# Designing a minibinder for a Rhodanobacter DUF4189 protein

The target was a DUF4189 domain-containing protein from Rhodanobacter sp. A1T4.

Target sequence: MNTIHHIWIKTILLMAGLWLASGAVHAQEGAGPCPPGIGYYGTHDGIPSCGQPGNSQAPAAHYEDRWGAIVTDFSHGSVGMINNAATQSSAEQLATADCQAKGGVTCKVEIAYANECAALVAGDKTHITRAGATVEAAIQAGVKKCSEEDNHCRAYFSGCSPTVQIQ

Starting binder sequence: SPPPLTPEEEEELEDLEYEQDVEEFLEQNPELAANPGTFNPDIPGGPGNALFFRFVTQRKRARRAARRAAA

Backbone model:
Amino acid sequence: MNTIHHIWIKTILLMAGLWLASGAVHAQEGAGPCPPGIGYYGTHDGIPSCGQPGNSQAPAAHYEDRWGAIVTDFSHGSVGMINNAATQSSAEQLATADCQAKGGVTCKVEIAYANECAALVAGDKTHITRAGATVEAAIQAGVKKCSEEDNHCRAYFSGCSPTVQIQ
Amino acid sequence: SPPPLTPEEEEELEDLEYEQDVEEFLEQNPELAANPGTFNPDIPGGPGNALFFRFVTQRKRARRAARRAAA
């Protein structure tokens, strides 16, 4: 029993962090003279028109915010997390209910975030929440900050609430 | 009163306590030990991470209370 557990624990701790910093982000600069992700509306007098304010020939995309929240009762070791809520208030209320359902008594909102990812990172003495564009970014930011004053900093909770296109 | 631990001594104690907590947690939760996809203390989002967080938080608080009582 103990020998198998020690081997399994050591194997898990040796798992290298996966750095996919070069994910499938391909440069789309070949699509026109504008930066990637910027609309091109033609060239006038040798000057390209890129995403001009108030002058769009394409139908405007409409997006709705999606909210998440992390709520904790650290004295009882309880964490509530909700993603994809329509409002900040709803995210906080649902995450508080989740924290209470897991045994929290004095649940406190740690972070609320929109159209982002977030993580809760904790070490031996402290905990911290951070938001980021990806789960990896939120975790790295949290671990970096936690490691300045603490040991065994690990993300215990993470998730995303990406914006939703409605048109 | 005894002198406080050095930072290096505190880190060694915390490392030992962490290893003990992981071992004890897995002994109390053999289904997580048998299924490595359900719990990894270094990778968030596993079903066991919330249970582990609660377990270690309560143990760390108990240890700090015991040290204060002994001082």
């Amino acid at each position: 029993m103990n020998t198998i557990h020690h081997i399994w624990i050591k194997t898990i701790l040796l798992m290298a962090g996966l750095w996919l910093a070069s994910g499938a982000v391909h440069a789309q600069e070949g699509a026109g003279p504008c930066p990637p992700g910027i609309g091109y509306y033609g060239t006038h007098d040798g000057i390209p028109s890129c995403g001009q304010p108030g002058n769009s020939q394409a139908p405007a995309a409409h997006y709705e915010d999606r909210w998440g929240a992390i709520v904790t009762d650290f004295s009882h070791g309880s964490v509530g997390m909700i993603n994809n809520a329509a409002t900040q208030s709803s995210a906080e209320q649902l995450a508080t209910a989740d924290c209470q359902a897991k045994g929290g008594v004095t649940c406190k909102v740690e972070i609320a975030y929109a159209n982002e990812c977030a993580a809760l990172v904790a070490g031996d003495k402290t905990h911290i929440t951070r938001a980021g564009a990806t789960v990896e970014a939120a975790i790295q930011a949290g671990v970096k900050k936690c490691s300045e004053e603490d040991n065994h900093c690990r993300a215990y909770f993470s998730g995303c609430s990406p914006t939703v296109q409605i048109q | 009163s005894p002198p406080p631990l050095t930072p290096e001594e505190e880190e060694e104690l915390e490392d030992l306590e962490y290893e003990q907590d992981v071992e004890e947690f897995l002994e109390q939760n053999p289904e997580l030990a048998a299924n490595p996809g359900t719990f990894n203390p270094d990778i968030p989002g596993g079903p066991g991470n919330a249970l582990f967080f609660r377990f270690v938080t309560q143990r760390k608080r108990a240890r700090r209370a015991a040290r204060r009582a002994a001082a």

All structures and effects on binding described here were computed, and none has been confirmed by experiment.

## Candidate 1: Pro36Gly + Gly37Ser

With Pro36Gly + Gly37Ser, predicted binding was essentially unchanged from that of the starting design. Both positions lay in a loop of the binder, where replacing a rigid proline and a flexible glycine would be expected to alter how the backbone bends. However, neither design could be placed on the target with any certainty, so there were no reliable contacts to compare. The starting design remained the template, the best design so far and the basis for the next candidate.

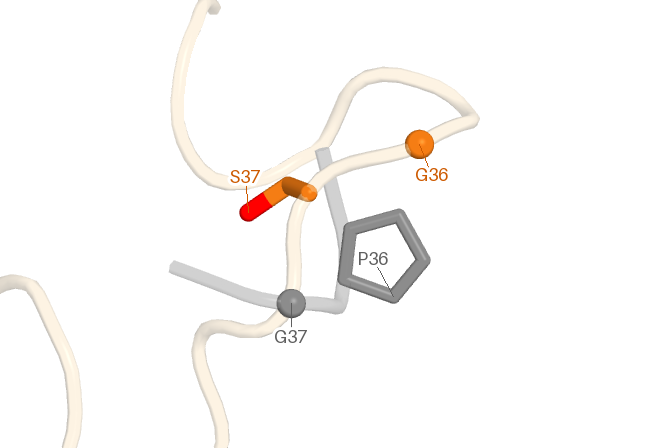
Pro36Gly + Gly37Ser, with the old binder laid onto the new pose and no target residue near enough to draw; close-ups show old side chains in gray, new ones in orange and target residues in blue. Dashes in these pictures mark polar contacts in a single prediction; the text counts only contacts that most of the models share.

## Candidate 2: Glu27Ser

Glu27Ser also left predicted binding about where it had been. The substitution removed a negative charge from the binder's first helix, but the position of the binder on the target stayed uncertain. It was not carried forward.

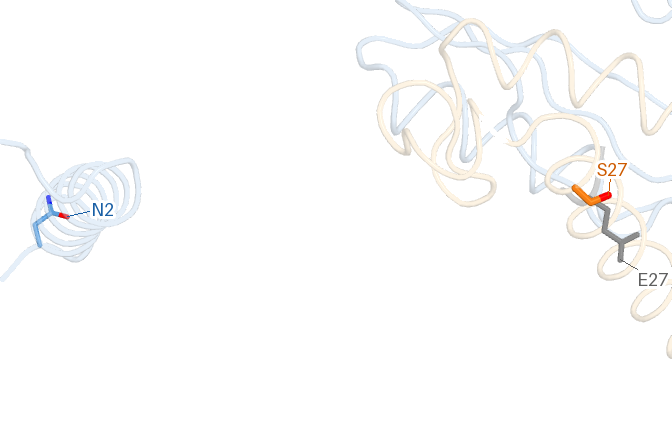
Glu27Ser, shown with Asn2 of the target.

## Candidate 3: Glu11Lys

Glu11Lys improved predicted binding. This charge reversal in the first helix gave the binder a credible placement, with Lys11 resting against Asn151 in a target loop. One modest contact hardly explains that difference. The starting binder was very acidic in this region, so making it less negative may have eased its approach to a surface that included the target's Asp124. This candidate became the template.

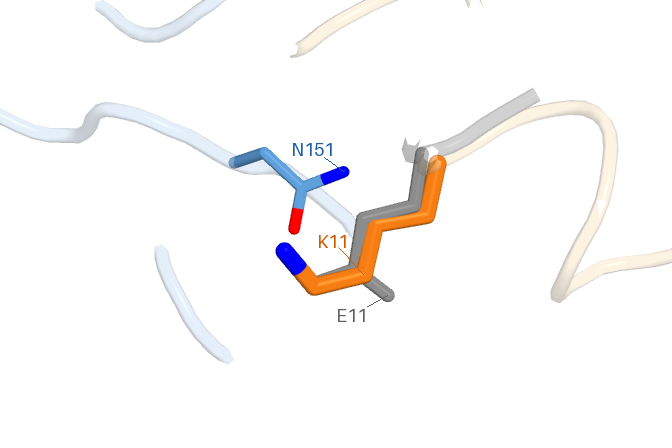
Glu11Lys, shown with Asn151 of the target.

## Candidate 4: Gly45Lys + Phe53Ile

The Gly45Lys + Phe53Ile candidate was predicted to bind much more weakly. In the template, the binder's loop residue Gly45 had no consistent contact with the target, whereas Phe53, in the third helix, nestled against the target's Phe74, Val79, Tyr156 and Phe157. After the substitutions, the binder could no longer be placed reliably.

Isoleucine is hydrophobic, but it lacks the reach and flat face of a phenyl ring, and it may have filled this largely aromatic patch poorly. Losing the glycine could also have strained the loop, so the blame could not be assigned to either change alone. Both were discarded.

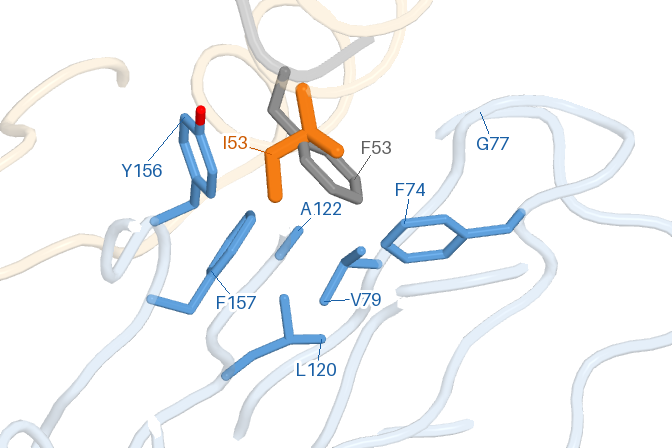
Phe53Ile, shown with target residues including Phe74, Val79, Tyr156 and Phe157.

## Candidate 5: Pro41Arg

Predicted binding was about the same with Pro41Arg. Pro41, in the binder's loop, had formed a hydrogen bond through its backbone to the target's Arg154, and Arg41 did likewise. The new side chain added no contact of its own, which probably explains why so different a residue mattered so little here. The template kept its proline.

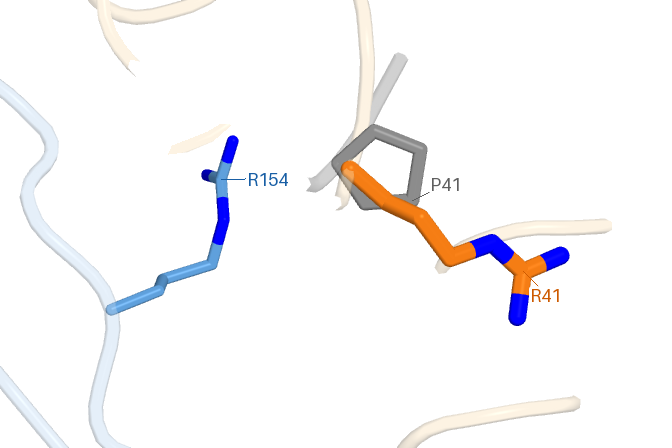
Pro41Arg, shown with Arg154 of the target.

## Candidate 6: Glu14Ser

With Glu14Ser, the binder was predicted to bind more tightly. Glu14, in the first helix, had made a salt bridge to the target's Lys125 and a hydrogen bond to its Asn151, but it had also pressed against the target's Asp124, putting like charges side by side. Ser14 gave up those interactions and hydrogen-bonded to Asp124 instead. Relief from the repulsion plausibly outweighed the lost salt bridge.

The binder also shifted on the target. Its Pro44 met the target's Phe157, its Ala50 moved from Phe157 to Lys102, and its Arg54 came to lie against Gly77, so the benefit may have been spread across the interface. Ser14 joined the template.

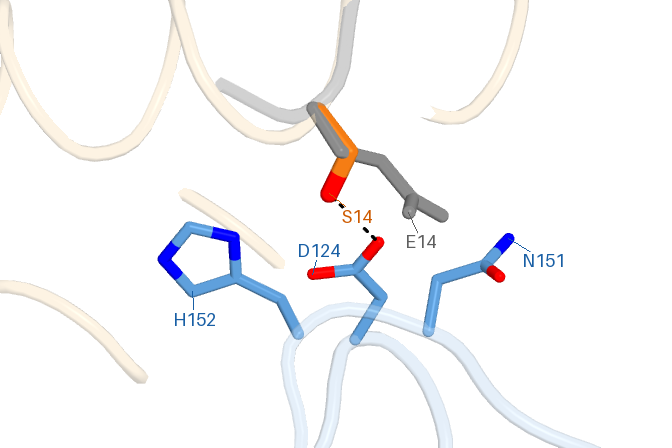
Glu14Ser, with the old binder laid onto the new pose, shown with the target's Asp124, Asn151 and His152.

## Candidate 7: Pro41Arg + Asn49Asp

Pro41Arg + Asn49Asp improved predicted binding. Asn49, in the binder's third helix, had hydrogen-bonded to the backbone of the target's Tyr156, whereas Asp49 formed a salt bridge with the target's Arg154. Pro41 had no lasting contact in the shifted template, and Arg41 restored the backbone hydrogen bond to Arg154.

Elsewhere, the binder's Asn40 also gained a backbone hydrogen bond to Arg154, Ser14 bonded to the target's His152, and Ala50 returned to Phe157. The binder's Tyr18 lost touch with Arg154, and Pro44 left Tyr156 and Phe157.

An acidic partner for Arg154 was an appealing explanation, especially as Pro41Arg alone had made little difference. That comparison used an earlier template, though, and Asn49Asp was never tried alone. Both substitutions were carried forward.

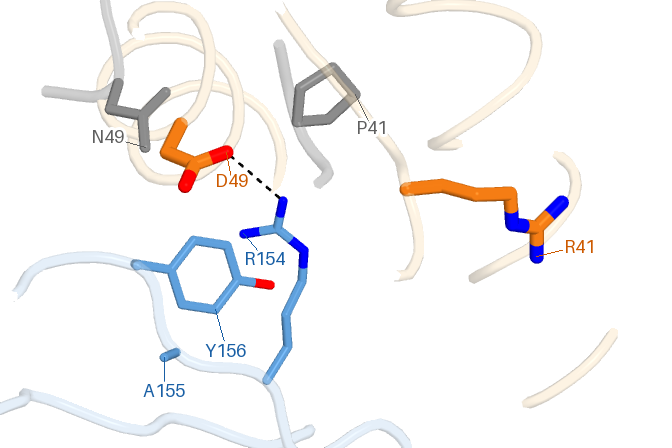
Asn49Asp and Pro41Arg, shown with the target's Arg154, Ala155 and Tyr156.

## Candidate 8: Phe39Val

Phe39Val sharply reduced predicted binding. The direct contacts did not explain this, since phenylalanine and valine at this loop position both only grazed the target's Arg154. Nearby, however, the binder's Arg41 lost its backbone hydrogen bond to that arginine. The large ring may have supported the shape of the loop in a way that a small, branched valine could not. Phe39 stayed in the template.

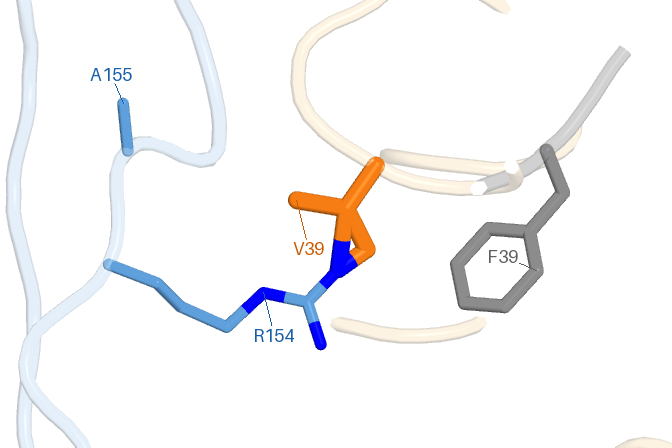
Phe39Val, with the old binder laid onto the new pose, shown with the target's Arg154 and Ala155.

## Candidate 9: Thr57Phe

The Thr57Phe candidate was predicted to bind more tightly. Thr57, in the third helix, had touched only Gly77 of the target, while Phe57 covered both Gly77 and His76. Glycine leaves the backbone exposed and histidine offers a flat ring, so a broad aromatic side chain probably suited this surface better than a short polar one.

The binder's Pro44 also gained contact with the target's Arg154, although its Arg61 lost a hydrogen bond to the backbone of the target's Ser75. This candidate became the template.

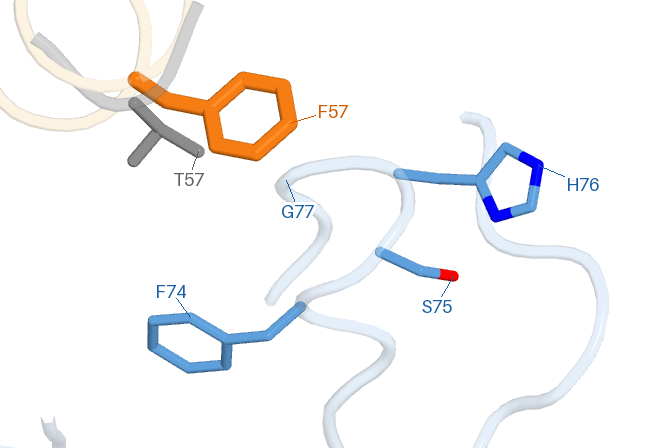
Thr57Phe, shown with the target's Phe74, Ser75, His76 and Gly77.

## Candidate 10: Arg54Lys

Arg54Lys made no appreciable difference to predicted binding. Arg54, in the third helix, had donated a hydrogen bond to the backbone of the target's Lys102. The shorter lysine kept the positive charge but only brushed that residue, suggesting that the bond contributed little. The template retained Arg54.

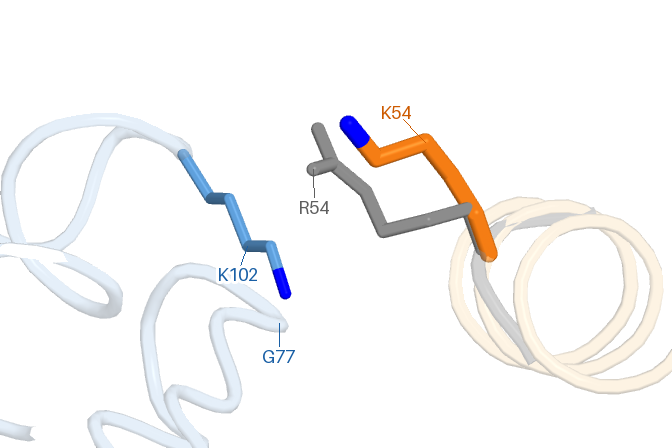
Arg54Lys, shown with the target's Gly77 and Lys102.

## Candidate 11: Asp15Arg

Predicted binding was greatly reduced by Asp15Arg. Asp15, in the first helix, had hydrogen-bonded to the target's His152, and Arg15 found no consistent partner. The disruption spread to the target's Arg154, which lost its salt bridge with the binder's Asp49, its hydrogen bond with the Asn40 backbone and its contact with Pro44. New contacts from the binder's Ser14, Tyr18 and Pro44, to His152, Arg154 and Tyr156 respectively, evidently did not compensate.

A short hydrogen-bond acceptor seemed to suit this spot better than a long, positive side chain, so making the first helix less acidic was no general recipe. Asp15 was kept.

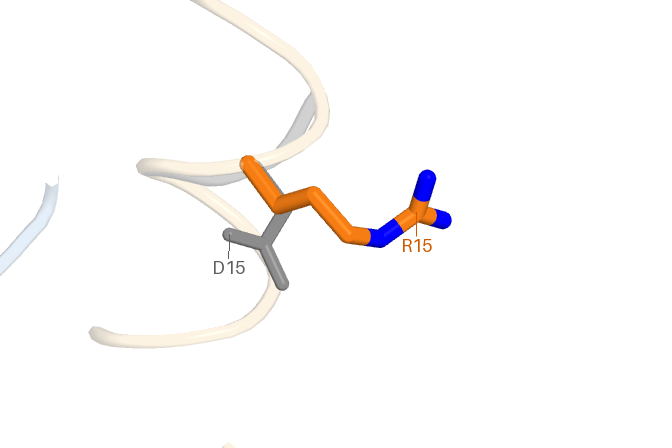
Asp15Arg, with the old binder laid onto the new pose and no target residue near enough to draw.

## Candidate 12: Phe39Arg + Phe57Met

With Phe39Arg + Phe57Met, the binder was predicted to bind far more weakly. Phe39 had been at the fringe of the target's Arg154 and Phe57 had lain over its His76 and Gly77, but without these rings the binder had no dependable placement.

Arginine at position 39 may have unsettled the loop or repelled Arg154, and a flexible methionine may have covered His76 and Gly77 less well. Both ideas fitted earlier candidates, but this pair could not separate them. Neither substitution was adopted.

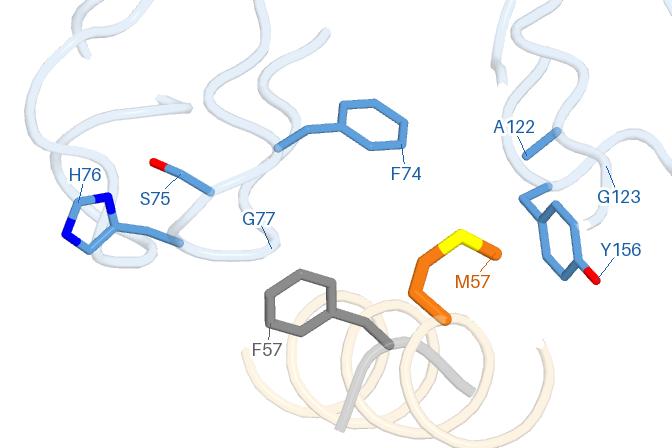
Phe57Met, shown with target residues including Phe74, His76, Gly77 and Tyr156.

## Candidate 13: Pro44Glu

Pro44Glu caused a large reduction in predicted binding. The binder's loop proline had fitted against the target's Ile139, Arg154 and Ala155. Glu44 made only glancing contact with Ile139 and Ala155, and formed no salt bridge with Arg154 despite its opposite charge. A compact, nonpolar ring probably suited this hydrophobic spot better than a carboxylate, and it may also have stiffened the loop. The template was left as it was.

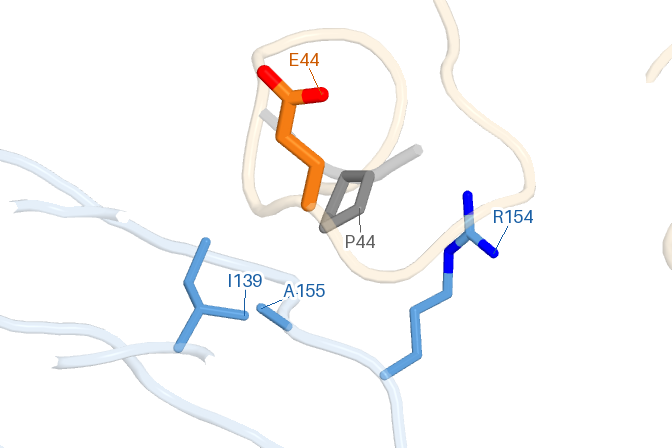
Pro44Glu, shown with the target's Ile139, Arg154 and Ala155.

## Candidate 14: Arg41Phe + Arg54Met

The Arg41Phe + Arg54Met candidate was predicted to bind much more weakly. In the binder's loop, Phe41 preserved the backbone hydrogen bond to the target's Arg154. In the third helix, Met54 gave up the hydrogen bond to the target's Lys102 backbone and settled against its Gly77.

These small changes did not account for so large a drop, particularly as Arg54Lys had lost the same bond at no clear cost. Neither substitution was tried alone, and both were dropped.

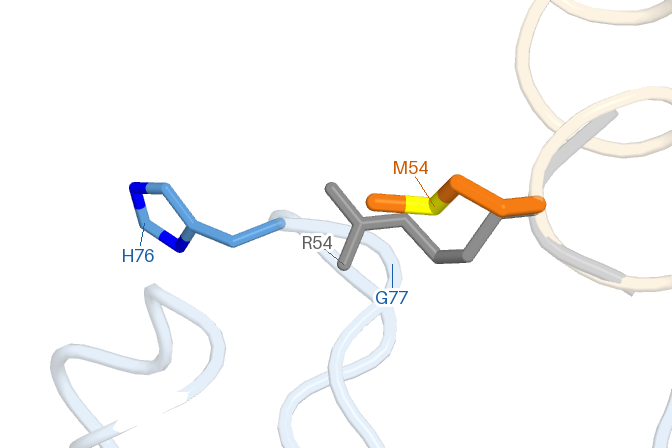
Arg54Met, with the old binder laid onto the new pose, shown with the target's His76 and Gly77.

## Candidate 15: Arg54Leu

With Arg54Leu, predicted binding was essentially unchanged. Leu54 lost the hydrogen bond to the target's Lys102 backbone and only skimmed its Gly77. Neither that bond nor a positive charge therefore seemed necessary at position 54. This cast some suspicion on Phe41 in the previous candidate, although methionine need not behave like leucine. Arg54 stayed in the template.

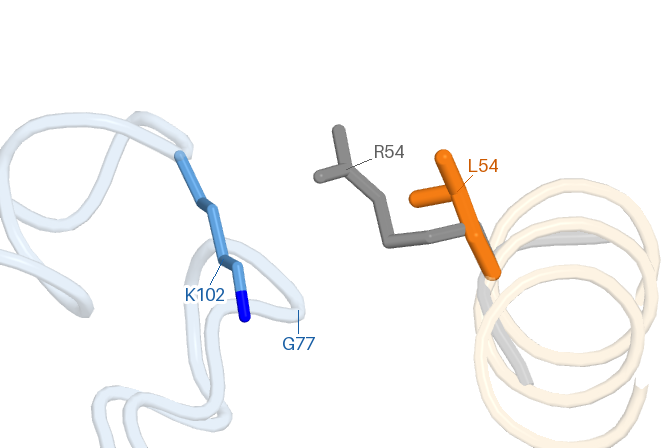
Arg54Leu, shown with the target's Gly77 and Lys102.

## Candidate 16: Ser14Ala + Ala50Glu

Ser14Ala + Ala50Glu improved predicted binding. Ala50, in the third helix, had touched the target's Phe157. Glu50 kept that contact and extended to the target's Lys102, lying alongside it and forming a salt bridge. In the first helix, Ala14 surrendered the serine's hydrogen bonds to the target's Asp124 and His152, keeping only light contact with them and Asn151. The binder's Pro44 also lost contact with the target's Arg154.

The new salt bridge was a plausible source of the gain, though neither substitution was isolated. The tolerance for alanine suggested that avoiding a negative charge at position 14 mattered more than making hydrogen bonds. Both substitutions were kept.

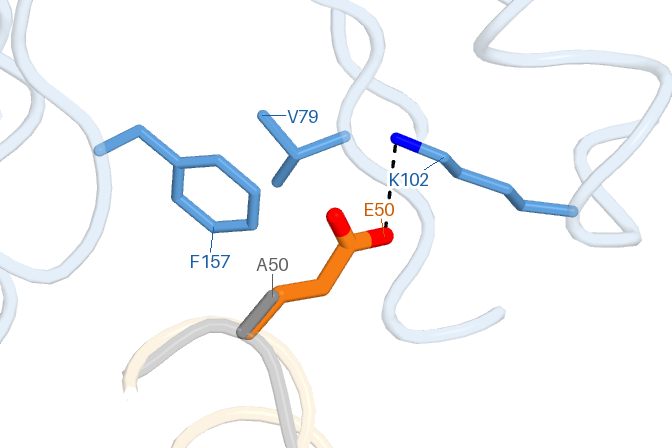
Ala50Glu, shown with the target's Val79, Lys102 and Phe157.

## The final design

Candidate 16 was the best design overall, carrying Glu11Lys + Glu14Ala + Pro41Arg + Asn49Asp + Ala50Glu + Thr57Phe. It was predicted to bind far more tightly than the starting design, and its interface was modelled with confidence.

Final binder sequence: SPPPLTPEEEKELADLEYEQDVEEFLEQNPELAANPGTFNRDIPGGPGDELFFRFVFQRKRARRAARRAAA

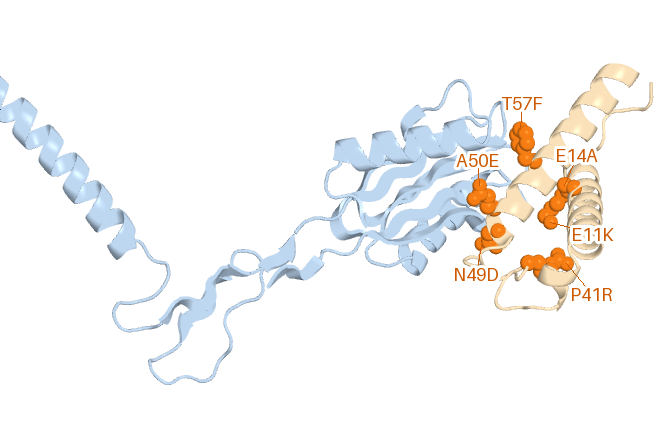
The whole final complex, with the target in pale blue, the binder in pale orange and side chains that differ from the start as orange spheres.

## What this target wants from a binder

The predictions favored an aromatic face on the binder's third helix. Phe53 sat against the target's Phe74, Val79, Tyr156 and Phe157, and Phe57 covered its His76 and Gly77. Phe52, which was never varied, lay against the target's Arg154 and Tyr156. Complementary charges surrounded these rings, with the binder's Asp49, Glu50 and Lys60 (also never varied) pairing with the target's Arg154, Lys102 and Asp124, respectively.

In the binder's loop, the predictions favored Pro44 against the target's Ile139 and Ala155, with the backbones of Asn40 and Arg41 positioned to hydrogen-bond to Arg154. They also favored keeping Phe39, despite its scant direct contact. In the first helix, they favored a small, neutral residue at position 14 and aspartate at position 15, which met the target's His152 together with Tyr18. Lysine was preferred to glutamate at position 11, although it was not among the main final contacts, while position 54 accepted arginine, lysine or leucine.

The predictions argued against placing an acid at position 14 beside the target's Asp124, arginine at position 15, glutamate at position 44 or valine at position 39. Replacing Phe53, Phe57 or Arg41 also looked risky, though that evidence came only from paired substitutions.